Target: Transcription regulator PadR N-terminal domain-containing protein, from Micrococcales.

Target sequence: MREPVFWILTALTQGRQHGYAIIQDASRLSGGAVVLPVTTLYASLERLEKEGLVRADGDEVVSGRVRRYFALTPAGESRLVLEADRLEAKVFTVRSQLSLRPALILGGIA

Starting minibinder: SNEAKKLRKKAKKDLAEAKGAEEFMDIIFYYKEEGREMLKKLPKDSEEYKEIKSLFDFLDEAQLELMQ

Folding the sequences together gives this model.
Amino acid sequence: MREPVFWILTALTQGRQHGYAIIQDASRLSGGAVVLPVTTLYASLERLEKEGLVRADGDEVVSGRVRRYFALTPAGESRLVLEADRLEAKVFTVRSQLSLRPALILGGIA
Amino acid sequence: SNEAKKLRKKAKKDLAEAKGAEEFMDIIFYYKEEGREMLKKLPKDSEEYKEIKSLFDFLDEAQLELMQ
Repeated sequence: MREPVFWILTALTQGRQHGYAIIQDASRLSGGAVVLPVTTLYASLERLEKEGLVRADGDEVVSGRVRRYFALTPAGESRLVLEADRLEAKVFTVRSQLSLRPALILGGIA
Repeated sequence: SNEAKKLRKKAKKDLAEAKGAEEFMDIIFYYKEEGREMLKKLPKDSEEYKEIKSLFDFLDEAQLELMQ
């Protein structure tokens, strides 16, 4: 999964969001690593809709302008959970490998 | 062509009158969505298609300027 896609999906886990909120949350949740231009966000959302991972979820009129909302689908949630499990397995593997090094293990009493 | 140029002119006016960052971004999203709907109906090498892509460039520059 590409990193911008990961944070877009993560931004939608707490409910539907409009585009600017997705940009703000992707930046906040990624610790500033992901800053999305509007054009990139729309291209990503269009692709995610075609893949069935995100859907349009209503509109709101704010100051005379339409805000379009997007929501995570059940398939999108499952895909995000699968990716989170993959990342967790990687972390576990790295920590297990580092714990096998003799220098770290020999710190005990003999 | 004339519709794309009208849309760009409206976007420029609305952005100039925006009151704060949140309204400014709402305007950008609105005009990007309007432009995307128009692009769906246009041949990729038409003059109006090119005018809409130019509008997107203008809106991206406006977003970048706000974020600085």

All structures and binding outcomes described here are computed predictions, and none has been measured.

## Mutant 1

F56→I, in helix 3 of the binder, is predicted to leave binding about the same. Neither the aromatic ring nor the smaller branched side chain gives a reliable placement on the target, so there are no contacts to compare. The starting design remains the parent, the best design so far and the basis for new mutations.

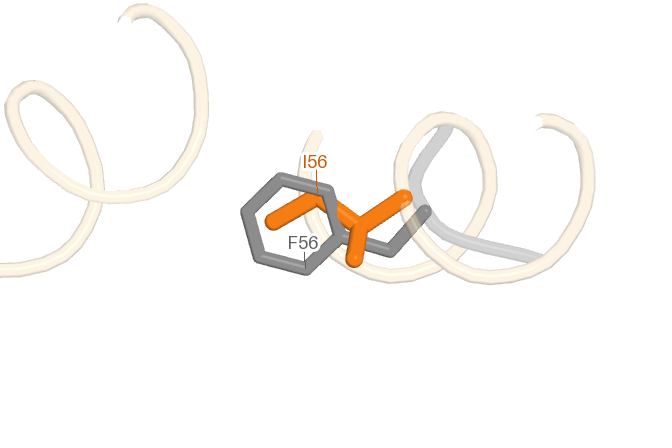
F56→I with the old binder laid onto the new pose, the old side chain gray and the new one orange; target residues, blue in close-ups, are too distant to appear here. Each close-up shows one of several predicted models, with close polar atoms joined by dashes; the text follows the consensus of the predictions, so the two can differ.

## Mutant 2

The helix 3 mutation M67→F is predicted to impair binding. A flexible side chain gives way to a rigid ring, but the docking is uncertain before and after, and contacts cannot explain the decline. The parent keeps M67.

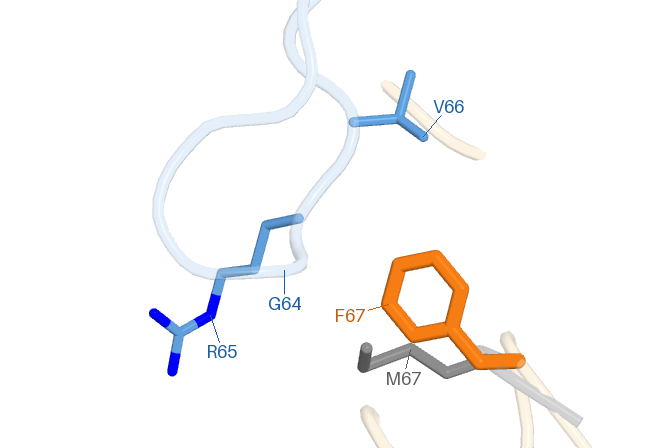
M67→F beside target G64, R65 and V66, with the old binder laid onto the new pose.

## Mutant 3

With I27→E and F29→R together in helix 2, the binder is predicted to bind worse. Both mutations replace hydrophobic side chains with charged ones, which may remove surface useful for binding. Neither design docks convincingly, and the two effects cannot be separated. Both mutations are dropped.

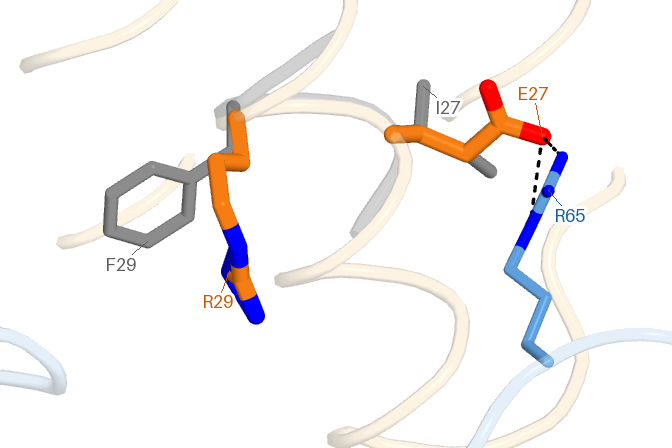
I27→E and F29→R with target R65, the old binder superimposed on the new pose.

## Mutant 4

Q63→F, in helix 3, is predicted to impair binding. The binder trades an amide that can donate and accept hydrogen bonds for a nonpolar ring. Without a trustworthy pose for either design, the cause stays open, and Q63 is retained.

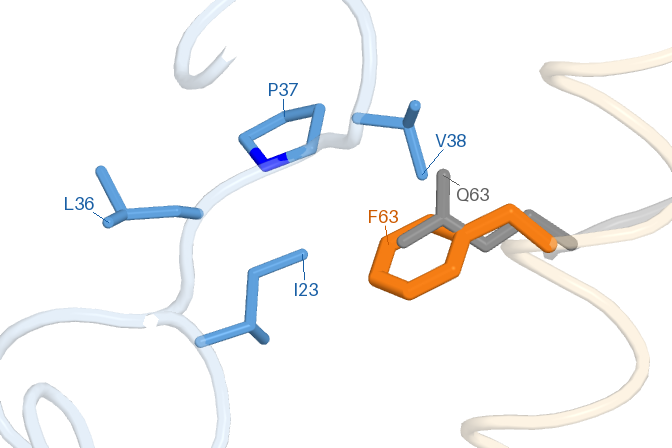
Q63→F with target I23, L36, P37 and V38.

## Mutant 5

Predicted binding is essentially unchanged by E23→D in helix 2. The side chain keeps its negative charge and loses a methylene, and the binder still has no well-defined position on the target. The parent stays as it is.

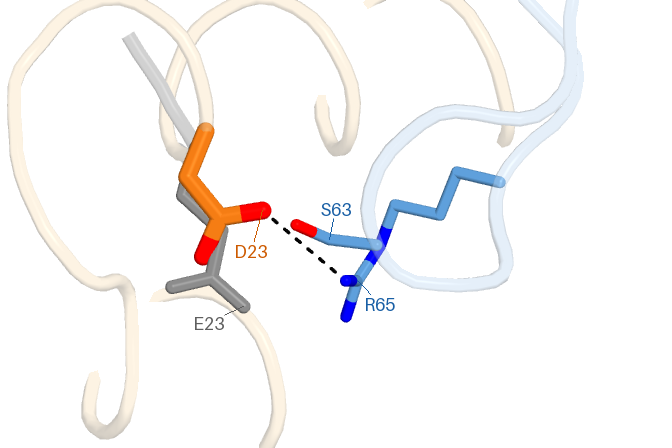
E23→D with target S63 and R65.

## Mutant 6

K32→F, in helix 2, is predicted to improve binding greatly. Where the parent has no dependable pose, the mutant sets F32 against target V38, T39 and Y42. Their methyl groups and aromatic ring form a largely nonpolar patch, which probably accepts phenylalanine more readily than a charged lysine that is costly to bury. This mutant becomes the parent.

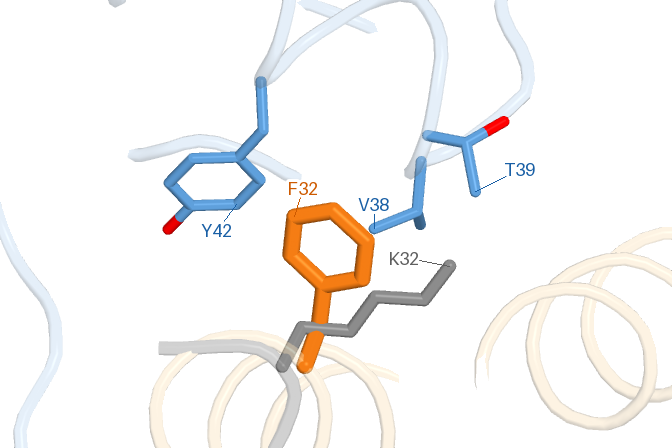
K32→F with target V38, T39 and Y42.

## Mutant 7

The F32→R mutant, altered at the same helix 2 site, is predicted to bind worse. Arginine still lies against target V38 and Y42 but loses T39, and binder E33 stops packing against target Y42. As with the original lysine, a positive charge seems poorly suited to this patch. F32 stays.

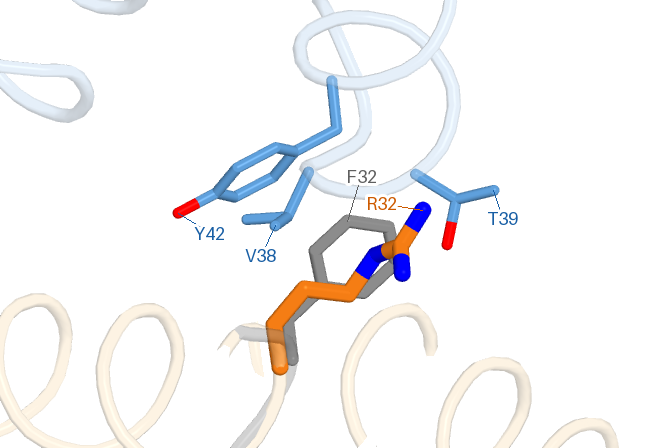
F32→R with target V38, T39 and Y42.

## Mutant 8

A21→D, near the start of helix 2, is predicted to improve binding. Alanine and aspartate both only graze target Y20, so direct contacts do not account for the gain. Aspartate often stabilizes the N-terminal end of a helix, and its charge may complement the arginines of the target site, though both ideas are conjecture. D21 is carried forward.

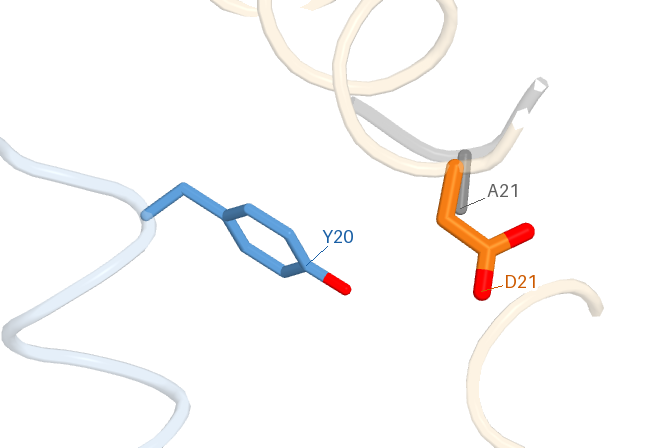
A21→D beside target Y20.

## Mutant 9

Shortening a helix 2 acid with E33→D gives a mutant predicted to bind better. Both acids form a hydrogen bond to target Y42 and a salt bridge with target R68. The aspartate gives up packing against Y42, and binder I28 loses touch with target V38, so added contact is not the explanation. The shorter chain may hold the same polar partners at a lower cost in flexibility. D33 joins the parent.

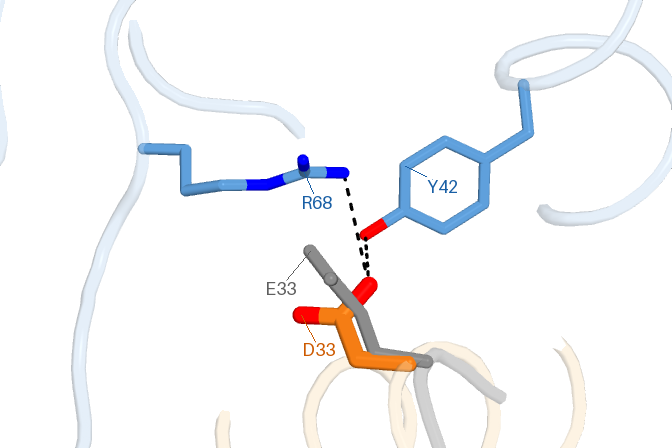
E33→D with target Y42 and R68.

## Mutant 10

M67→P, at the end of helix 3, is predicted to impair binding. Methionine rests on target I23 and V35, whereas proline makes no lasting contact with the target. Losing this hydrophobic contact is the likely cause, and proline may also distort the last helical turn. The mutation is discarded.

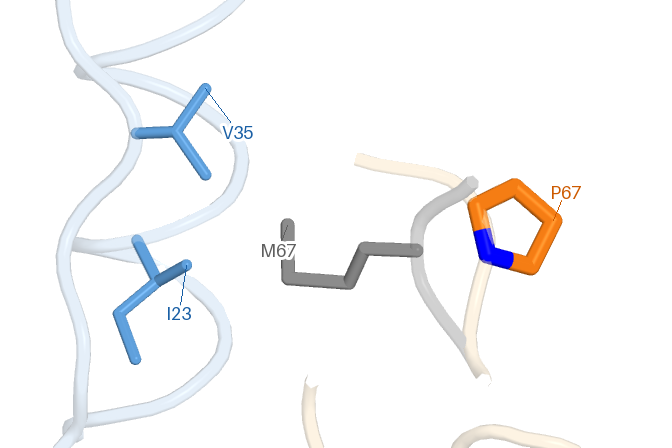
M67→P with target I23 and V35.

## Mutant 11

Together, F32→M and R36→H in helix 2 are predicted to improve binding. M32 covers target V38, T39 and Y42, as the ring did. H36 keeps the arginine's contact with target Y42 but forfeits its salt bridge to target E46.

Nearby, binder I28 regains target V38, the backbone of binder F29 gains a hydrogen bond to target Y42, and binder D33 now packs against that tyrosine too. This suggests that helix 2 sits more snugly, although this comparison cannot assign the gain to either mutation. The double mutant becomes the parent.

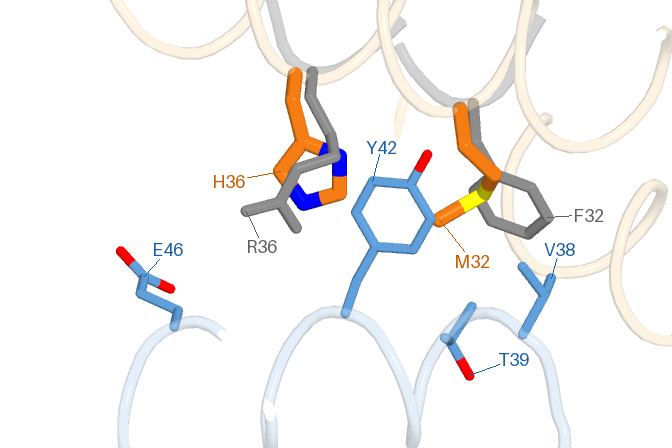
F32→M and R36→H with target V38, T39, Y42 and E46.

## Mutant 12

With M25→G in helix 2, the binder is predicted to bind worse. Methionine lies against target Y20, which glycine hardly reaches, and binder F29 loses both its packing and its backbone hydrogen bond with target Y42. New contacts from binder D14 and Y30 to target R65, and from binder Q63 to target I23, evidently do not compensate. Glycine probably leaves a gap and loosens the helix. The parent keeps M25.

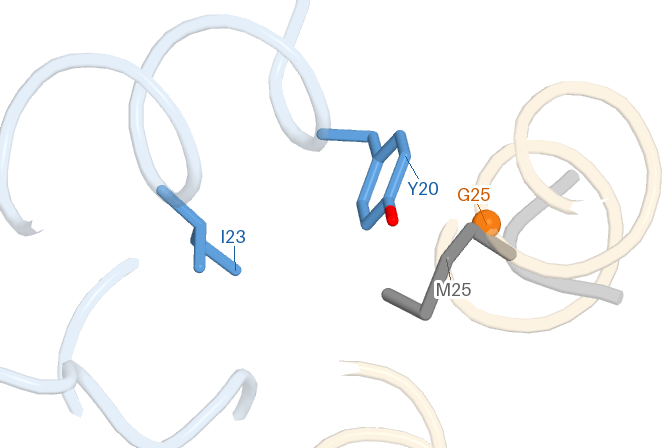
M25→G with target Y20 and I23.

## Mutant 13

M32→F, which restores the helix 2 ring while retaining H36, is predicted to impair binding severely. Phenylalanine touches the same target residues as methionine, V38, T39 and Y42, but the backbone hydrogen bond from binder F29 to target Y42 disappears. Binder D14 and Y30 pick up target R65, and binder Q63 packs against target V38, hinting at a shifted fit.

This mutant isolates position 32: with H36 present, methionine is strongly preferred, perhaps because it can bend to fit where a rigid ring cannot. It does not establish any benefit from H36 itself. M32 stays.

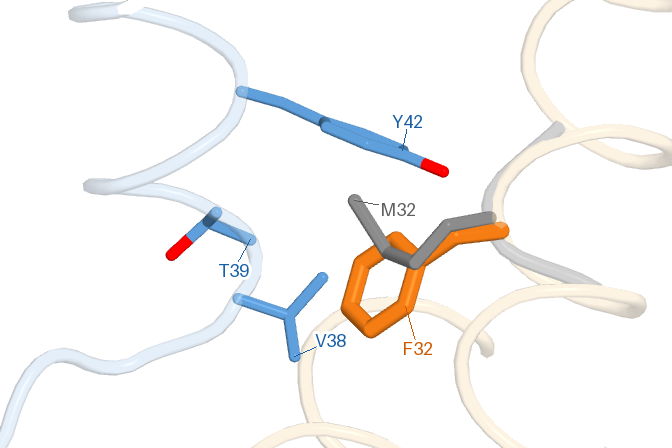
M32→F with target V38, T39 and Y42.

## Mutant 14

L66→R, in helix 3, makes no appreciable difference to predicted binding. Neither side chain engages the target consistently, which probably explains why so large a chemical change is tolerated. The parent is unchanged.

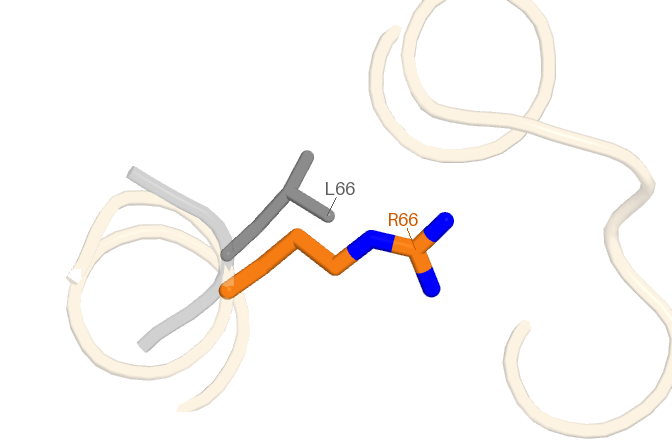
L66→R, with no target residue near enough to be drawn.

## Mutant 15

The helix 2 mutant I27→V is predicted to bind about as well as the parent. Valine leans on target R65 as isoleucine does, so the extra carbon seems dispensable. That arginine also gains a salt bridge from binder D14 and packing from binder Y30, without evident benefit. I27 is retained.

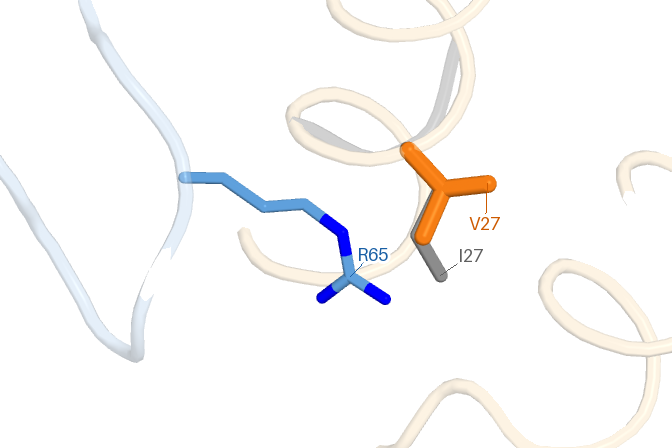
I27→V beside target R65.

## Mutant 16

Combining D21→S in helix 2 with M67→F in helix 3 is predicted to impair binding. Serine, like aspartate, only brushes target Y20. F67 keeps the methionine's contacts with target I23 and V35 and also reaches Y20, so lost contacts do not explain the result. The missing charge, the bulkier ring or both could be responsible. Neither mutation is kept.

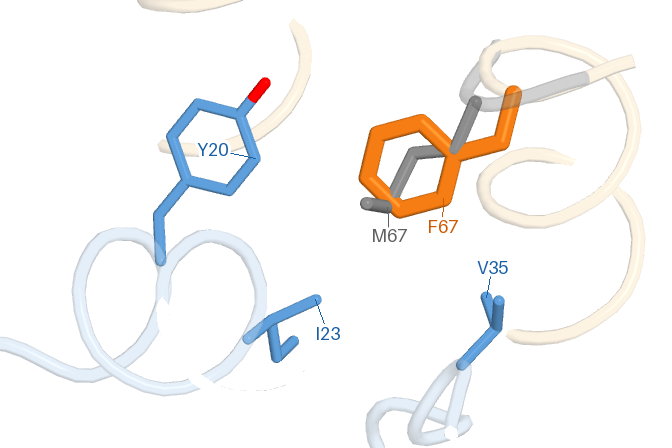
M67→F with target Y20, I23 and V35.

## Mutant 17

The mutant carrying M32→H and D33→E, both in helix 2, is predicted to bind far worse. H32 still meets target V38, T39 and Y42 and adds a hydrogen bond to T39, while E33 preserves the aspartate's interactions with target Y42 and R68. Elsewhere, binder F29 loses its backbone hydrogen bond to target Y42, binder D60 shifts its packing from target T39 to P37, and binder D14 pairs with target R65.

A stiff polar ring beside a longer acid may unseat the helix. That fits the earlier preferences for M32 and D33, but each mutation's share is unknown. Both are dropped.

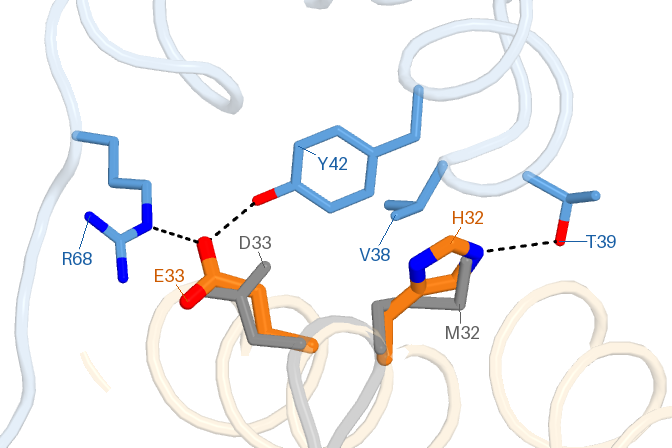
M32→H and D33→E with target V38, T39, Y42 and R68.

## Mutant 18

D60→E, in helix 3, is predicted to leave binding much as it is. Aspartate forms hydrogen bonds with the backbone of target V38 and T39 and with the T39 side chain. Glutamate keeps the bonds to T39, loses the one to V38, and extends its packing from T39 to target P37 and V38. Binder D14 and Y30 also reach target R65. The gains and the loss may roughly cancel, and the parent keeps D60.

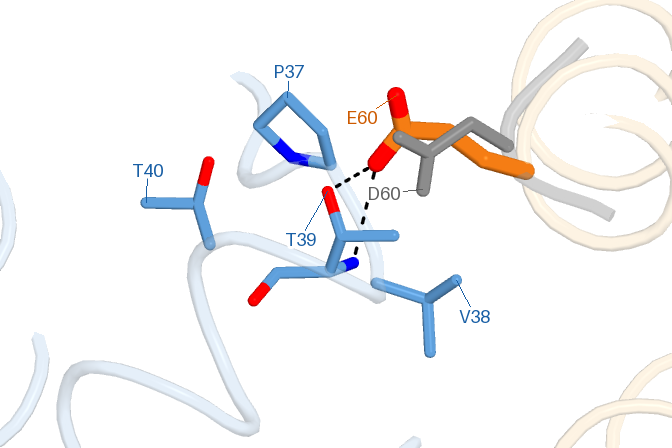
D60→E with target P37, V38, T39 and T40.

## The resulting design

Mutant 11 is the best design overall. It differs from the start by A21→D, K32→M, E33→D and R36→H, and it is predicted to bind far better, through a confidently modelled interface.

Final sequence: SNEAKKLRKKAKKDLAEAKGDEEFMDIIFYYMDEGHEMLKKLPKDSEEYKEIKSLFDFLDEAQLELMQ

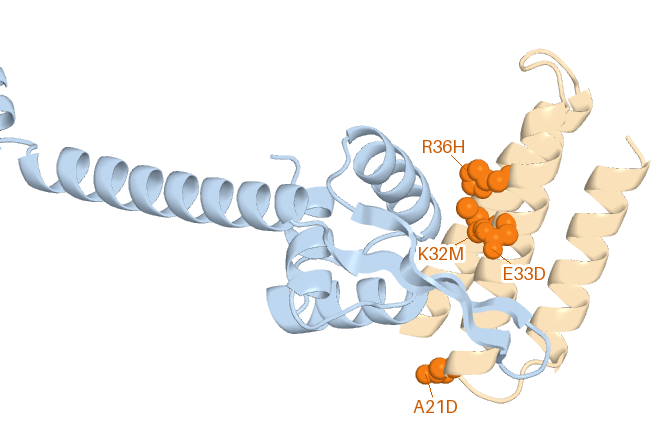
The whole final complex, with the target pale blue, the binder pale orange and the side chains that differ from the start as orange spheres.

## What this target wants from a binder

The predictions favor a hydrophobic face on helix 2 laid over target V38, T39 and Y42. Binder position 32 is involved in all the largest changes. Flexible, nonpolar methionine serves best there, at least alongside H36, and phenylalanine outperforms lysine or arginine. Binder F29 spans target G19, Y20, I23, V38, L41 and Y42, with binder I28 and H36 flanking it on target V38 and Y42 respectively. Long nonpolar side chains also appear to suit binder position 25, against target Y20, and position 67, against target I23 and V35.

Around this core, the favored design meets the target's arginines with acids: binder E22 and D26 pair with target R67, binder E23 with target R65, and binder D33 with target R68. Aspartate is preferred to glutamate at 33 and, for reasons the contacts do not reveal, to alanine at 21. On helix 3, binder D60 and Q63 form hydrogen bonds with the target backbone between L36 and T39, and either acid is tolerated at 60.

The predictions argue against a positive charge at binder position 32, phenylalanine there alongside H36, glycine at 25 and proline at 67. They favor preserving the backbone hydrogen bond from binder F29 to target Y42, since every mutant that loses it is predicted to bind worse, whereas extra contacts from binder D14 and Y30 to target R65 never accompany a predicted gain.